Designing an antibody against a RelE/StbE family toxin

The binder covered a surface built from the toxin's opening strand, the helix that follows it, part of a second helix and a few residues near the C-terminus. Much of this surface is positively charged, with acidic and hydrophobic patches alongside. The target was a bacterial mRNA interferase from a type II toxin-antitoxin system, and the binder was an antibody Fv. Every structure was computed, and each change in binding reflects a model's prediction rather than a measurement.

Target sequence: MQARWLRKALRNLEQAHDYIAKDDPEAAIRTALKIQVAVEQLVQFPLMGRVGRVKGTRELVIANTPYFVVYRLKDNTVEILRVLHTSRRYPD

Starting design: VH: QVQLQQSGAELSKPGASVKMSCKASGYFFTLYFMHWIKQRPGQGLEWIGYILPHNGQTEYNQNFKDKATLTADKSSSTAYMELSSLTSEDSAVYYCARERLPDMYWGQGTTLTVSS VL: DIQLTQSPSSLAVSAGDNVTMSCKSSQSLFDTDDGENDLAWYQQKPGQSPKLLIYWASNRYSGVPDRFTGSGSGTDFTLTISRVQVEDLAIYYCHQYYDGMTFGGGTKLEIK

Heavy and light chain residues carry the prefixes H: and L:, and target residues carry none. Numbering runs sequentially along each chain. At the start, the heavy chain laid hydrophobic side chains against W5, L10, L13, I29 and L33, while aspartates in CDR-L1 paired with K8, R11, R82 and R88. Each round mutated the running best and was compared with it.

Round 1, H:L52I+H:L101K+L:Y97P, was predicted to diminish binding. Isoleucine kept the contacts with W5 and L10, but in CDR-H3 a leucine resting on R11 became a lysine, bringing two positive charges together. The proline's backbone bonded to R11 where the tyrosine's had bonded to R7, and L:D34 lost its salt bridge to R11. Repulsion was a plausible cause, though it was not tested alone. The starting design stayed.

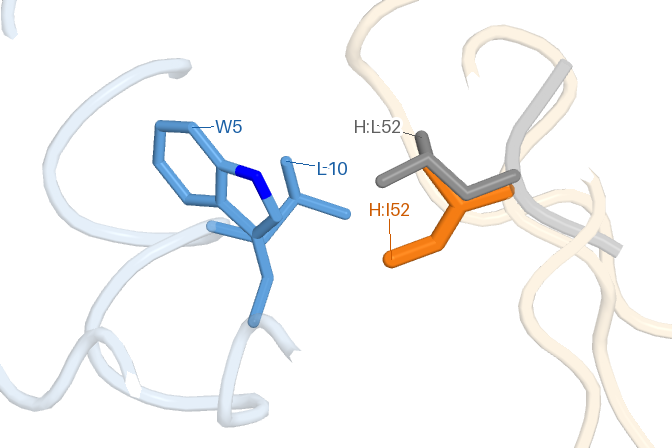
H:L52I beside W5 and L10, with the old side chain in gray, the new one in orange and target residues in blue. Here and below, any dashes link polar atoms that lie close in one sampled model; the description keeps to bonds found in a majority of the models.

In round 2, H:T30N+L:Y97W was expected to make little difference. H:T30 in CDR-H1 had only grazed Q36, and asparagine found no stable partner. In CDR-L3, tryptophan gave up the backbone hydrogen bond to R7 and merely brushed R7 and R11, suggesting that this bond was dispensable. Neither mutation was kept.

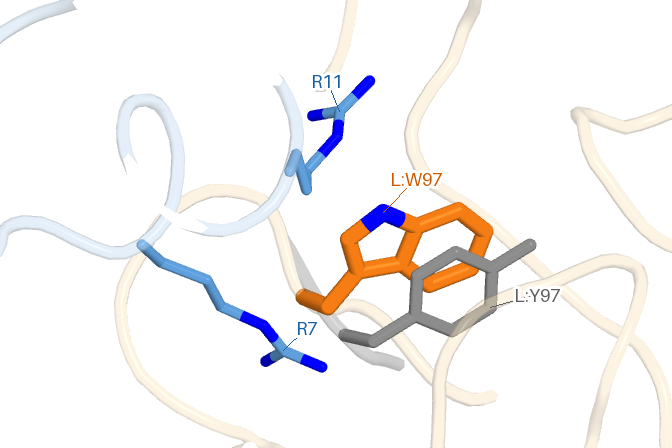
L:Y97W with R7 and R11.

Round 3 tried H:L31F, which was predicted to boost binding. The leucine in CDR-H1 had rested against L13 and H17, whereas phenylalanine lay on A32, L33 and Q36 of the second helix. The broad ring probably covered this largely nonpolar patch better, even though H:L52 lost contact with L10. This became the running best.

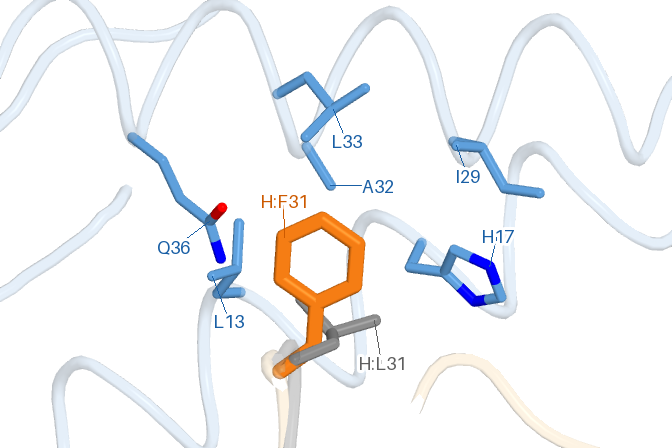
H:L31F among L13, H17, I29, A32, L33 and Q36.

L:D38E, in round 4, left predicted binding about the same. Both acids formed a salt bridge from CDR-L1 to R11, so the site apparently tolerated the extra length. H:L52 also regained L10, but the mutation was not retained.

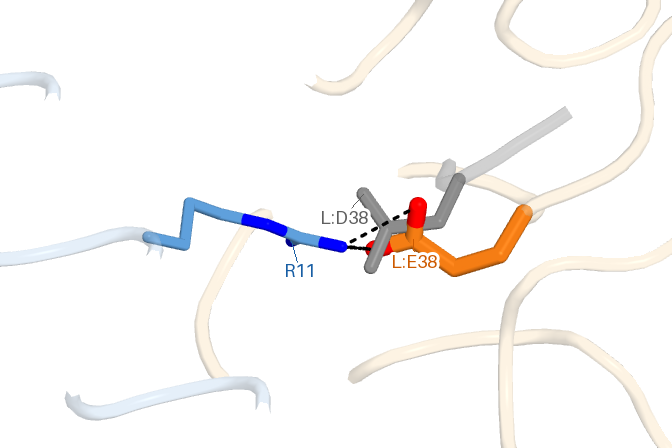
L:D38E next to R11.

Round 5 combined H:Y32H+H:L52N and was expected to help. Histidine kept the tyrosine's packing against E14 and added a hydrogen bond, a natural match for a carboxylate. Asparagine in CDR-H2 made only slight contact with W5, where leucine had packed. Nearby, the H:T30 backbone bonded to Q36 and H:F31 reached H17. The histidine looked the likelier contributor, but the two were not separated, and both were carried forward.

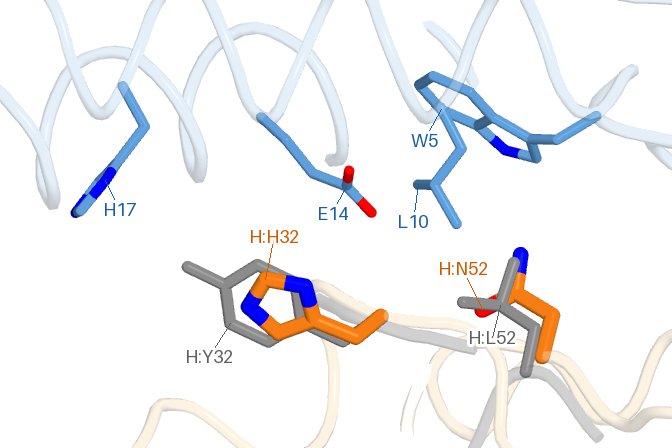
H:Y32H and H:L52N with W5, L10, E14 and H17.

For round 6, H:F28I+H:N52L, the prediction was essentially unchanged. Isoleucine sat on I29 as phenylalanine had, and the restored leucine lay against W5 and L10. H:H54 added packing on E40 and H:L101 on R7, but the newly gained Q36 and H17 contacts disappeared, as did packing between H:Y50 and R7. Gains and losses may have cancelled, and the running best stood.

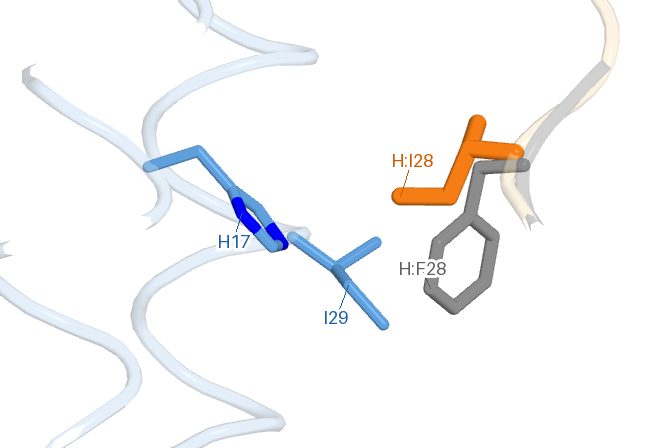
H:F28I near H17 and I29.

Round 7, H:N55T+L:D34N, was predicted to diminish binding sharply. H:N55 in CDR-H2 had hydrogen bonded to the backbone of A3, and L:D34 had paired with R11. Threonine has a shorter reach than asparagine, and replacing the aspartate removed a charge facing a basic surface. The model could no longer place the antibody reliably, so the new contacts were unknown and neither mutation could be singled out. Both were discarded.

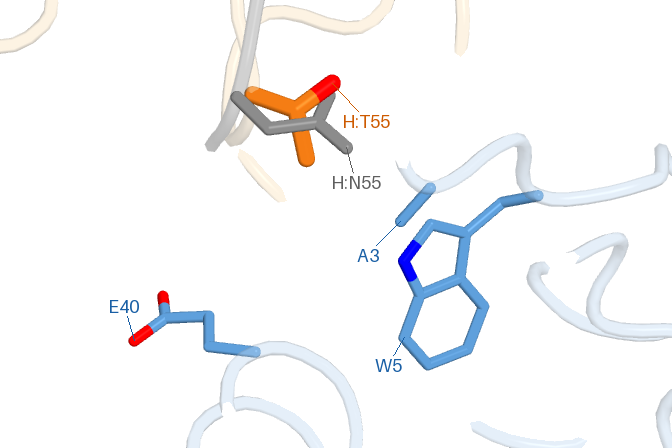
The H:N55T site with A3, W5 and E40.

H:F33L, alone in round 8, was expected to hurt. Phenylalanine in CDR-H1 had spanned W5, R7 and L10. Leucine held R7 and L10 but missed W5, and H:Q57 also stopped packing on that tryptophan. Being hydrophobic was apparently not enough here, and the size or flatness of the ring seemed to matter. Phenylalanine stayed.

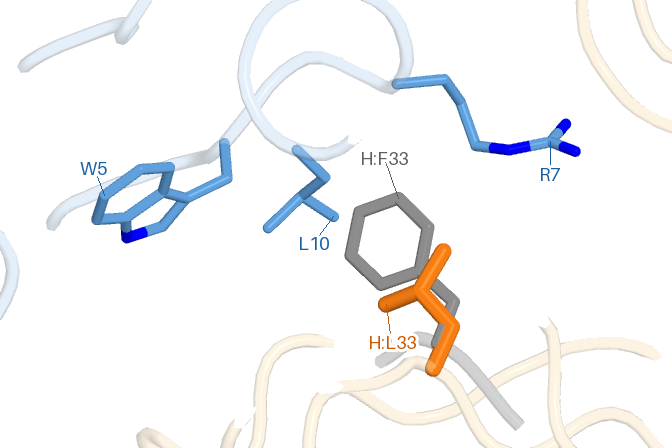
H:F33L with W5, R7 and L10.

In round 9, H:F31R+L:D33E was predicted to diminish binding. Arginine hydrogen bonded to H17 but abandoned A32, L33 and Q36, and the H:T30 backbone bond to Q36 went too. In CDR-L1, glutamate kept the salt bridge to R82 while losing the one to K8 and a backbone bond to R88. Poorer coverage of the second helix fitted the lesson of round 3, although the longer acid may have shared the cost. The pair was rejected.

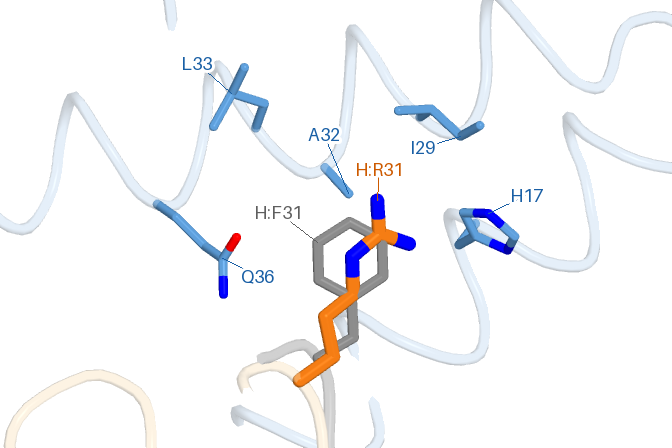
H:F31R with H17, I29, A32, L33 and Q36.

Round 10 brought H:E99Y+L:G100E, which was expected to hurt severely. Both original residues had held R7, H:E99 through a salt bridge from CDR-H3 and L:G100 through a backbone hydrogen bond from CDR-L3. The variant yielded no trustworthy model of the complex. Losing the acid opposite R7 was a reasonable suspect, but the glycine replacement could also have disturbed the site. The running best was unchanged.

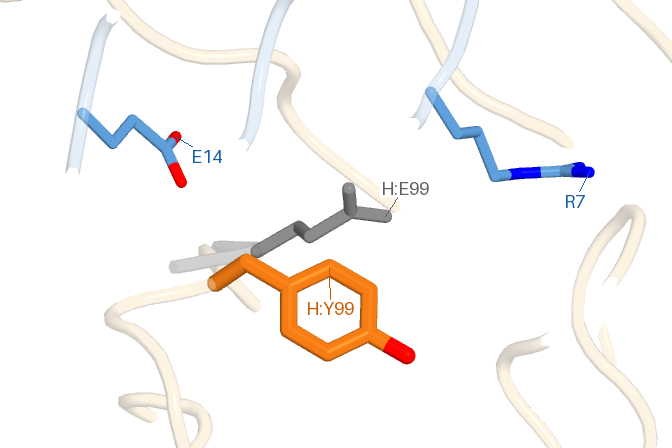
The H:E99Y site with R7 and E14.

With H:T30K+H:N52L+H:H54L, round 11 was predicted to boost binding. Lysine hydrogen bonded to Q36, which threonine had reached through its backbone. H:L52 again covered W5 and L10, while H:L54 traded the histidine's hydrogen bond to E40 for packing on W5 and stayed against Q36. H:F31 exchanged H17 for L13. A more continuous nonpolar cover around W5 may explain the gain, but H:N52L had brought no net benefit in its round 6 pairing, and no single mutation could take the credit. All three entered the running best.

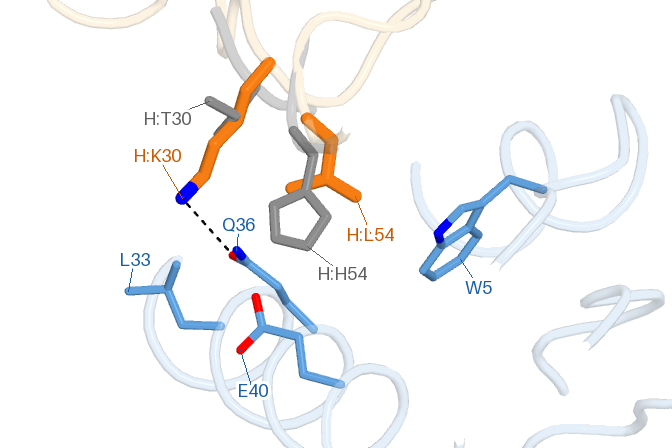
H:H54L and H:T30K with W5, L33, Q36 and E40.

Round 12, H:L101V, was expected neither to help nor to hurt. Leucine had been lying against R7, and the smaller valine lay against R11 instead. H:Q57 packing on W5 and the salt bridge from L:D38 to R11 both returned, without any clear benefit. Leucine was retained.

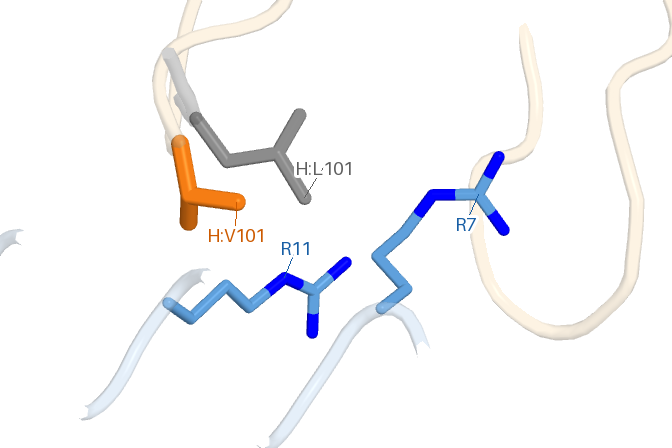
H:L101V with R7 and R11.

In round 13, H:R100G was predicted to boost binding. The arginine had packed on E14 and formed a salt bridge with D18, whereas glycine hardly met E14. Its neighbor H:L101, however, left R7, settled against E14 and Q15, and made a backbone hydrogen bond to E14. Removing the long side chain probably let CDR-H3 sit closer to the helix, which could be worth more than an exposed salt bridge. Glycine was carried forward.

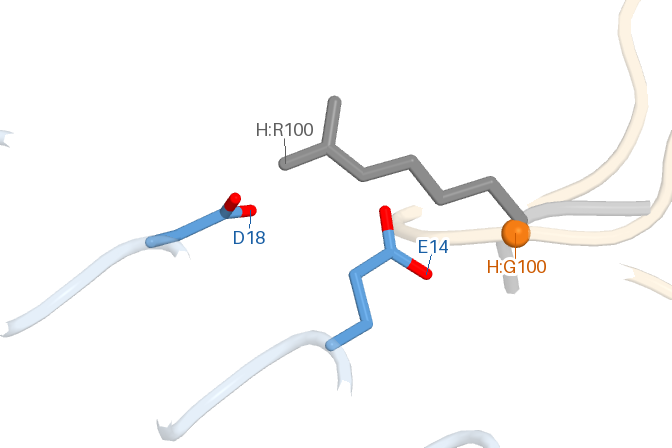
H:R100G near E14 and D18.

H:L101T+L:G100L, in round 14, produced no appreciable change in predicted binding. Threonine kept the backbone bond to E14 and exchanged leucine's packing on E14 and Q15 for a side-chain hydrogen bond to E14. L:L100 preserved the backbone bond to R7, so that contact did not require glycine. Neither was adopted.

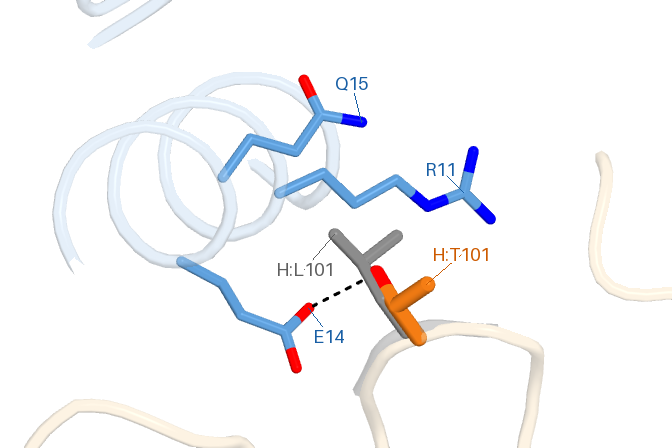
H:L101T with R11, E14 and Q15.

Round 15 tested H:G100K+H:L101N+L:G100W, and this was expected to hurt. Lysine restored the salt bridge to D18, but H:N101 turned to R11 and lost the contacts with E14 and Q15, including the backbone bond. L:W100 kept its backbone bond to R7 and packed against that residue, while H:E99 stopped doing so. The result agreed with the idea that seating CDR-H3 on E14 mattered more than reaching D18, though the three effects could not be disentangled. None was kept.

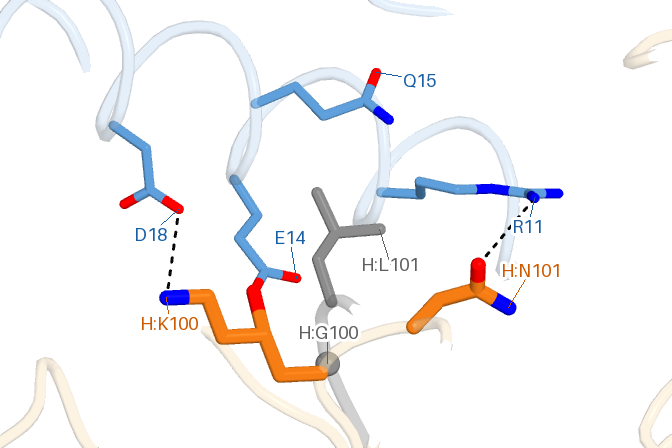
H:L101N and H:G100K with R11, E14, Q15 and D18.

The best design overall was the one from round 13, carrying H:T30K+H:L31F+H:Y32H+H:H54L+H:R100G with the light chain unchanged. Its interface was modelled with confidence, and it was predicted to bind far better than the start.

Final design: VH: QVQLQQSGAELSKPGASVKMSCKASGYFFKFHFMHWIKQRPGQGLEWIGYILPLNGQTEYNQNFKDKATLTADKSSSTAYMELSSLTSEDSAVYYCAREGLPDMYWGQGTTLTVSS VL: DIQLTQSPSSLAVSAGDNVTMSCKSSQSLFDTDDGENDLAWYQQKPGQSPKLLIYWASNRYSGVPDRFTGSGSGTDFTLTISRVQVEDLAIYYCHQYYDGMTFGGGTKLEIK

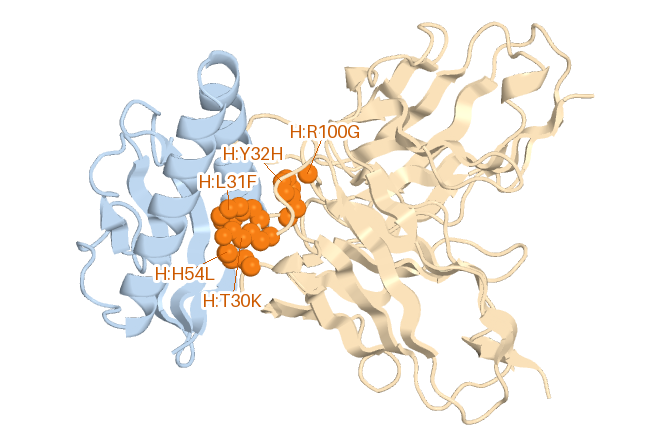
The whole final complex, with the target in pale blue, the binder in pale orange and side chains that differ from the start as orange spheres.

Taken together, the predictions favored phenylalanine at H:31 against L13, A32 and Q36, and at H:33 against R7 and L10. They favored glycine at H:100, with the H:101 backbone bonded to E14 and a leucine or threonine side chain there. Leucines at H:52 and H:54 around W5, lysine at H:30 and histidine at H:32 were supported only as parts of combinations. The basic surface was best met by keeping its acidic partners: H:E59 for R4, H:E99 for R7, and L:D31, L:D33, L:D34 and L:D38 for K8, R11, R82 and R88.

The predictions argued against shrinking H:F33 or placing a long basic side chain at H:100 just to reach D18. On the less certain evidence of combined mutations, they also disfavored a positive charge at H:31 or beside R11 at H:101, removing the acid at H:99 or L:34, and replacing H:N55, which held the backbone of A3.